Interviewer: The target is the H repeat-associated protein N-terminal domain-containing protein from Pseudoalteromonas.

Target sequence: MSFIDHVSIIEDPRKGINVKYDFIDILFLAFSAVISGAEGGQDIEYFGHDKLDWLRLHRHFKQGIPVDDTIAPIIRAISPDQFNQALINWVSEVRLR

Starting minibinder: DEEEEEEERKKALAKELQKIAEKLMRNLRRRRRRRKDDDDDSEEAKKLFRRMEKAFKRIKKAIKENDLELALHEYVNFLTSLFFAVFLQ

Designer: Every structure and effect on binding discussed here is computed, not measured.

Interviewer: The first edit is H73Y, in the binder's third helix, where His73 rests against target Ile88. What happens?

Designer: Predicted binding is essentially unchanged. Tyrosine also meets Ile88, so either ring seems adequate here. The starting sequence remains the best design so far.

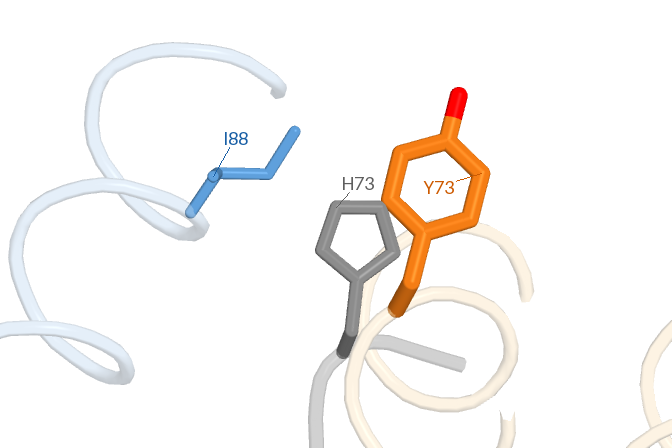
H73Y beside target Ile88, with the old side chain in gray, the new one in orange and target residues in blue. In every panel, a dashed line is a polar contact in that particular model; only those that persist from model to model count as bonds in the text.

Interviewer: What about K10F with F84M? Binder Lys10 lies near the similarly charged target Arg95, while binder Phe84 touches target Ile75, Ile78, Pro80 and Phe83.

Designer: The pair reduces predicted binding and is dropped. The variant has no reliable placement on the target. Flexible methionine may fill that nonpolar patch less well than a ring, but either edit could be responsible.

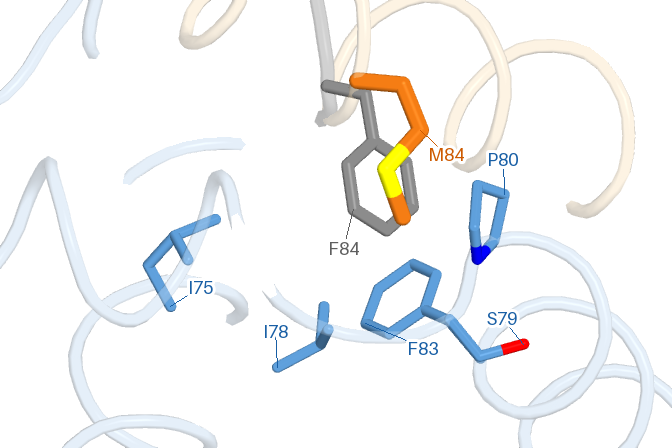
F84M with target Ile75, Ile78, Pro80 and Phe83.

Interviewer: And V76A? In the third helix, binder Val76 contacts target Leu87, Ile88 and Val91.

Designer: Predicted binding is improved, making this the best design so far. Alanine keeps Leu87 and Ile88 but loses Val91. Binder Leu79 gains contact with target Leu87, and binder Leu13 with target Val94, although binder Arg31 loses a hydrogen bond to the backbone of target Glu39. A smaller side chain may let the helices settle together more comfortably.

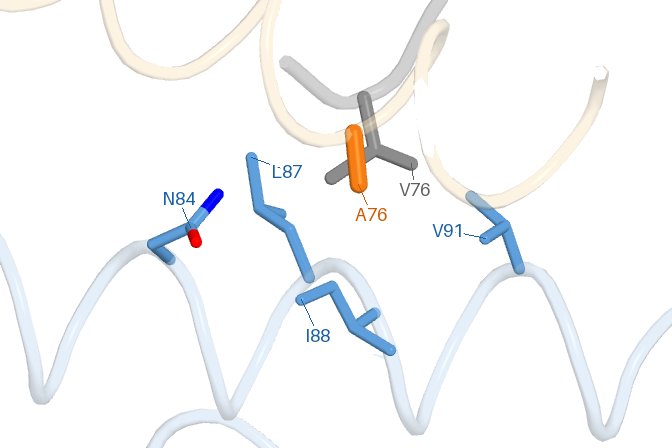
V76A with target Asn84, Leu87, Ile88 and Val91.

Interviewer: With Ala76 carried forward, what do F83Y and F87W do? Binder Phe83 sits among target Ala30, Phe31, Val34, Ile75 and Phe83. Binder Phe87 touches target Ile44, Ile71, Ala72 and Ile75, and its backbone hydrogen-bonds to target Arg76.

Designer: They greatly reduce predicted binding, and neither is kept. No dependable arrangement of the complex emerges. Both edits add bulk and a polar group in nonpolar surroundings, so crowding is plausible, though this variant cannot separate their effects.

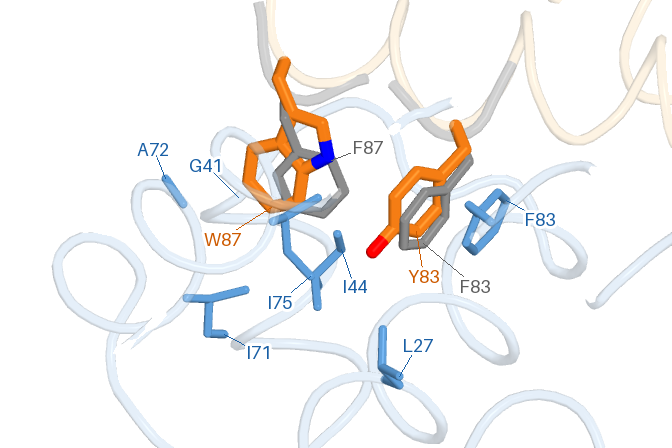
F83Y and F87W with target Leu27, Ile44, Ile71, Ala72, Ile75 and Phe83.

Interviewer: How about E22T, in the first helix? Binder Glu22 has no consistent contact with the target.

Designer: There is no real change in predicted binding, so glutamate stays. Threonine makes no lasting contact either, probably because the position lies outside the interface.

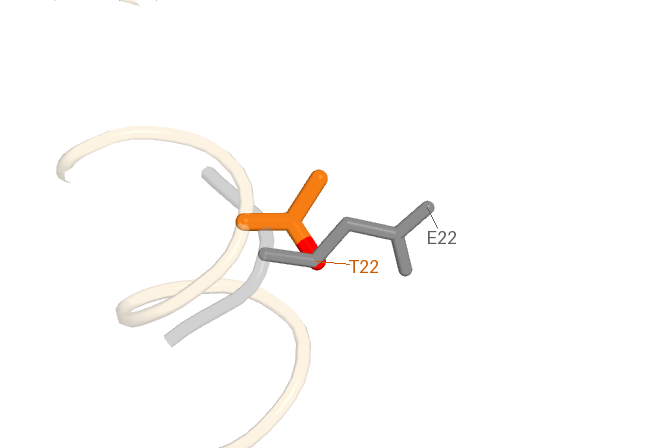
E22T, with no target residue close enough to be drawn.

Interviewer: In the best design so far, binder Arg31 lies against target Glu39 and forms a salt bridge with it. What does R31S do?

Designer: It leaves predicted binding about the same and is not adopted. Serine hydrogen-bonds to Glu39, which may make up for the lost charge pair.

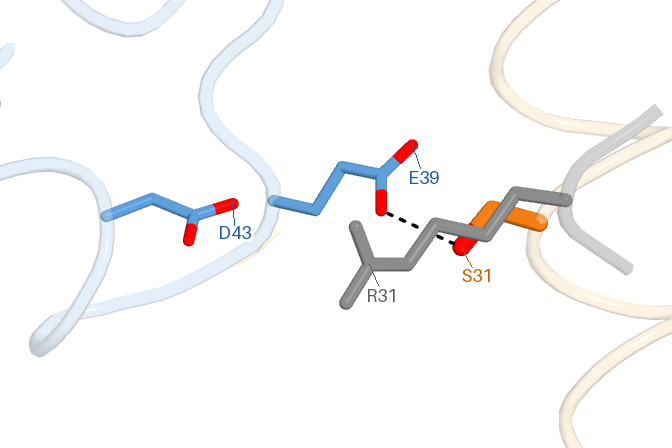
R31S with target Glu39 and Asp43.

Interviewer: What about F83S? That binder ring contacts target Ala30, Phe31, Val34, Ile75 and Phe83.

Designer: Predicted binding is sharply reduced, so phenylalanine stays. The binder's position becomes too uncertain to assign contacts. Small, polar serine would probably leave this hydrophobic pocket largely empty.

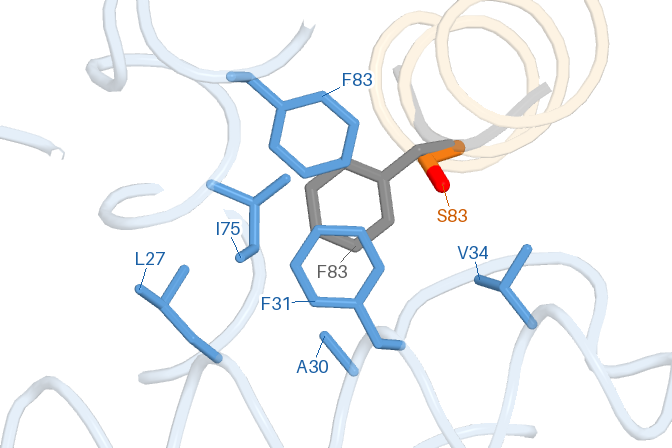
F83S with target Ala30, Phe31, Val34, Ile75 and Phe83.

Interviewer: Suppose L72H comes with F84L. Binder Leu72 leans on target Arg95, and binder Phe84 now touches target Ile78, Pro80 and Phe83.

Designer: That brings a large reduction in predicted binding, and both edits are discarded. The variant lacks a trustworthy bound structure. Both variants replacing Phe84 fare worse, suggesting that its ring matters, but each carries a second edit. Here the more polar histidine could also be at fault.

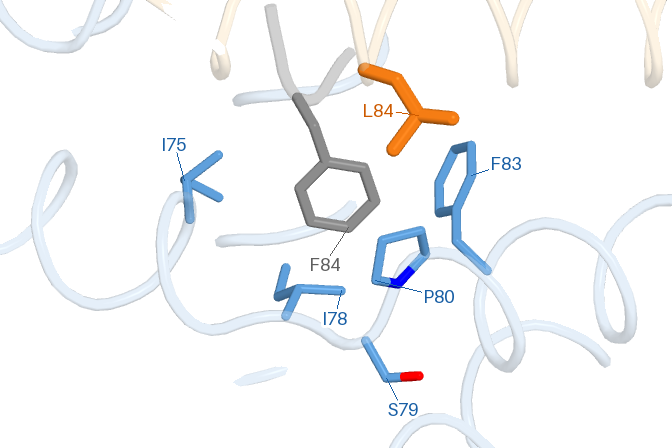
F84L with target Ile75, Ile78, Pro80 and Phe83.

Interviewer: And L13I? From the first helix, binder Leu13 reaches target Val94 and Arg95.

Designer: Predicted binding holds about level, and leucine is retained. Isoleucine only grazes target Arg97, while binder Arg31 trades its salt bridge with target Glu39 for a hydrogen bond to that residue's backbone. The leucine's contacts appear to contribute little.

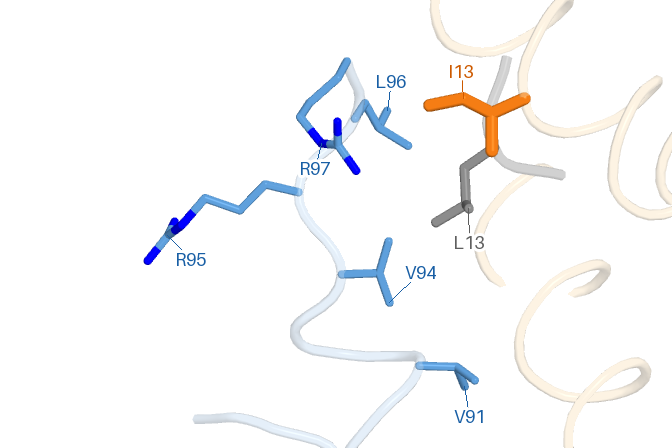
L13I with target Val94, Arg95, Leu96 and Arg97.

Interviewer: What does F83Y do alone, in the pocket formed by target Ala30, Phe31, Val34, Ile75 and Phe83?

Designer: Predicted binding is greatly reduced, and the edit is rejected. Its contacts cannot be read with confidence. Tyrosine adds only a hydroxyl, so the pocket probably lacks the room or a hydrogen-bond partner for it. This edit could account for the earlier loss alongside F87W, leaving tryptophan's own effect unknown.

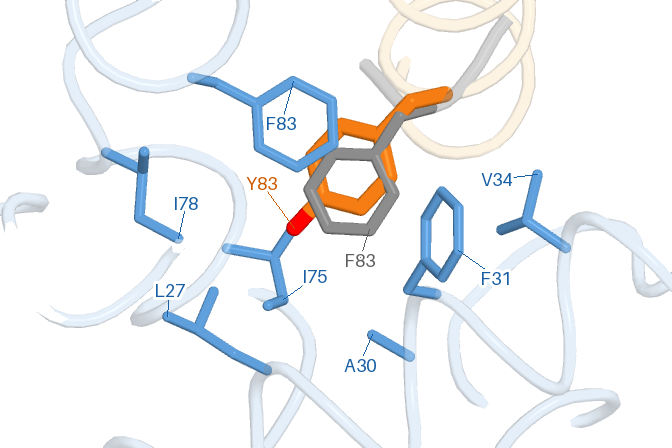
F83Y with target Leu27, Ala30, Phe31, Val34, Ile75 and Phe83.

Interviewer: How do E69D and Y75F fare together? Binder Glu69 forms a salt bridge with target Arg95, and binder Tyr75 just brushes target Val91.

Designer: Predicted binding is practically unchanged, so neither goes forward. Aspartate lies against Arg95 and preserves the salt bridge, while phenylalanine has no persistent contact. Keeping the negative charge may be enough, and the tyrosine hydroxyl seems dispensable.

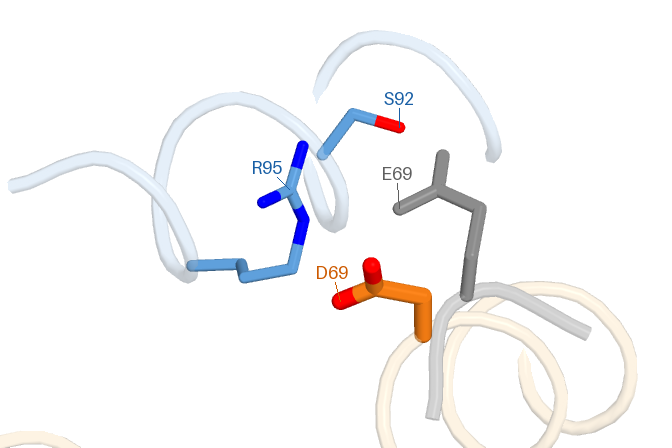
E69D with target Ser92 and Arg95.

Interviewer: What about A76D, where binder Ala76 nestles against target Leu87 and Ile88?

Designer: Predicted binding is reduced by a wide margin, so alanine stays. No convincing docked arrangement is found. Aspartate would press a charge against two hydrophobic side chains, probably shedding its surrounding water without compensation.

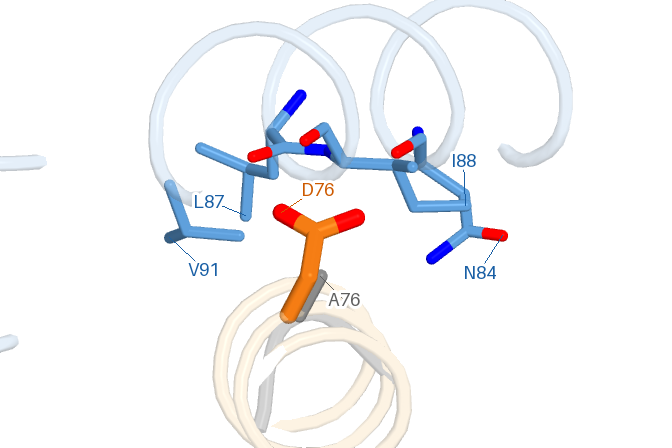
A76D laid onto the earlier design's pose, with target Asn84, Leu87, Ile88 and Val91.

Interviewer: E6R reverses a charge in the first helix, where binder Glu6 has no regular partner on the target. What follows?

Designer: Predicted binding is much the same, and the edit is left out. Arginine finds no stable partner either, which may explain why the charge matters so little.

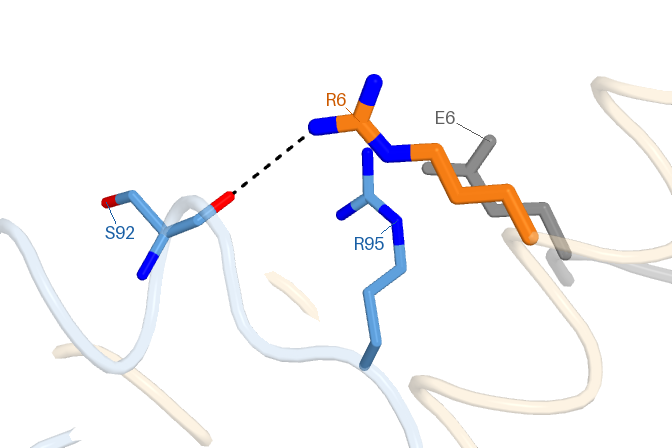
E6R, with the old binder laid onto the new pose and target Ser92 and Arg95 drawn.

Interviewer: And F87A? Binder Phe87 contacts target Ile44, Ile71, Ala72 and Ile75, with a hydrogen bond from its backbone to target Arg76.

Designer: This improves predicted binding and becomes the best design so far. Alanine retains only Ile75, and binder Leu13 loses target Val94, but other contacts appear. Binder Val86 makes a backbone-to-backbone hydrogen bond with target Gly40, binder Leu88 meets target Ala72, and binder Arg32 forms a salt bridge with target Glu39. Removing the ring may let the end of the helix sit closer to the target.

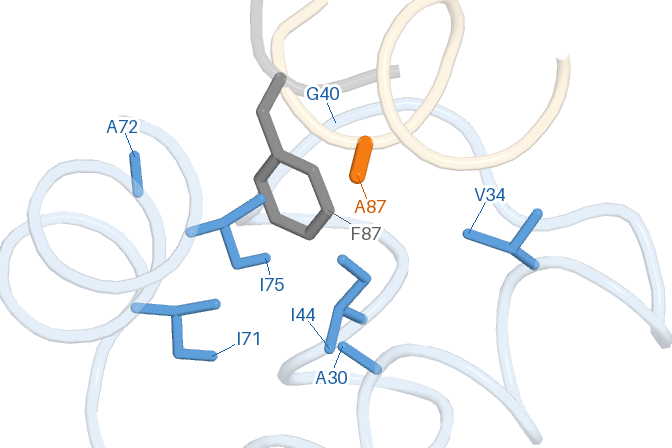
F87A with target Gly40, Ile44, Ile71, Ala72 and Ile75.

Interviewer: With Ala76 and Ala87 in place, what do A85Y and V86A do? Binder Ala85 has no sustained target contact. Binder Val86 touches target Val34 and Glu39, besides its backbone bond to Gly40.

Designer: Predicted binding is improved, and both edits join the best design so far. Binder Ala86 keeps Val34 and the Gly40 bond but releases Glu39, while Tyr85 makes no consistent contact. Binder Lys10 loses touch with target Arg95, and the salt bridge from binder Arg32 disappears. These contacts do not explain the gain, and neither edit can be credited alone.

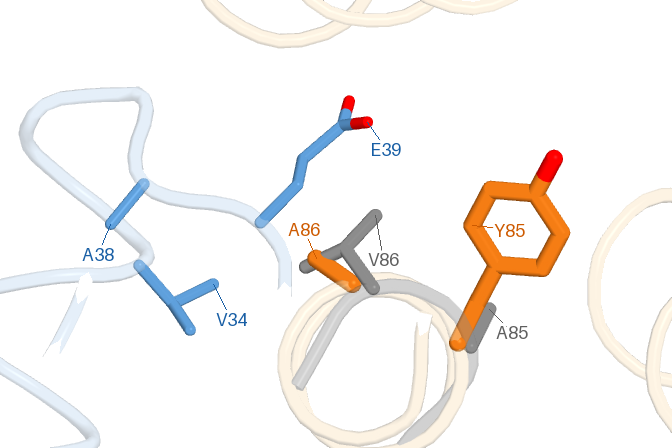
A85Y and V86A with target Val34, Ala38 and Glu39.

Interviewer: What about K10A, now that binder Lys10 has no lasting contact with the target?

Designer: Predicted binding is effectively unchanged, so lysine remains. Alanine also stays clear of the target, suggesting that this position adds little to the present interface.

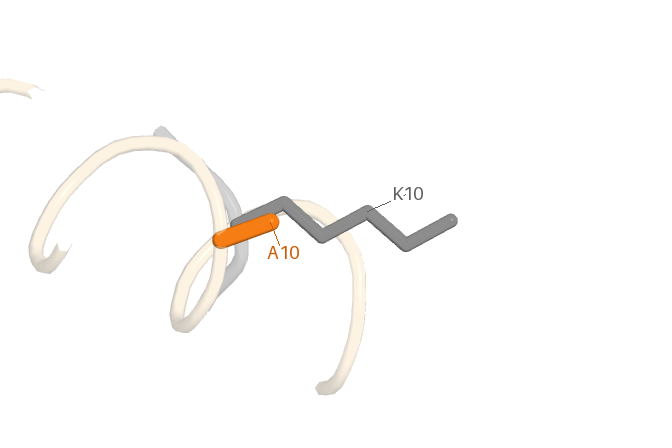
K10A, with no target residue near enough to be shown.

Interviewer: Which design is best overall?

Designer: The one carrying V76A, A85Y, V86A and F87A. Its predicted binding is greatly improved over the start, and its interface is modelled with confidence.

Final sequence: DEEEEEEERKKALAKELQKIAEKLMRNLRRRRRRRKDDDDDSEEAKKLFRRMEKAFKRIKKAIKENDLELALHEYANFLTSLFFYAALQ

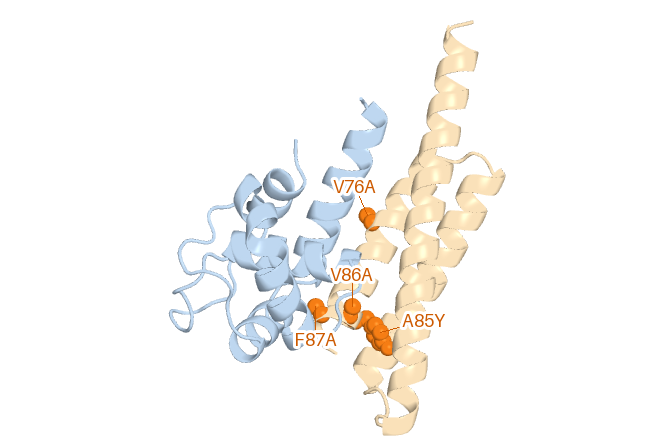
The whole final complex, with the target in pale blue, the binder in pale orange and side chains that differ from the start as orange spheres.

Interviewer: So what does this target want from a binder?

Designer: The predictions favor a mostly nonpolar face along the binder's third helix. The clearest requirement is phenylalanine at binder position 83, among target Ala30, Phe31, Val34, Ile75 and Phe83. Binder Phe84, against target Ile78 and Pro80, is probably worth keeping too, though that evidence comes from paired edits.

Around those rings, small side chains are favored: alanine at binder position 76 against target Leu87 and Ile88, and at 87 against target Ile75. Alanine at 86, beside target Val34 and Gly40, is favored in combination with binder Tyr85.

Polar contacts complete the modelled interface. Binder Asn77 and Thr80, both untested, hydrogen-bond to target Asn84. Either acidic residue at binder position 69 pairs with target Arg95, and binder Arg31 and Arg35 pair with target Asp43 and Glu39, although single edits in the first helix make little difference.

The predictions argue against serine or tyrosine at binder position 83 and aspartate at 76, all of which bring polar groups into the hydrophobic center of the interface.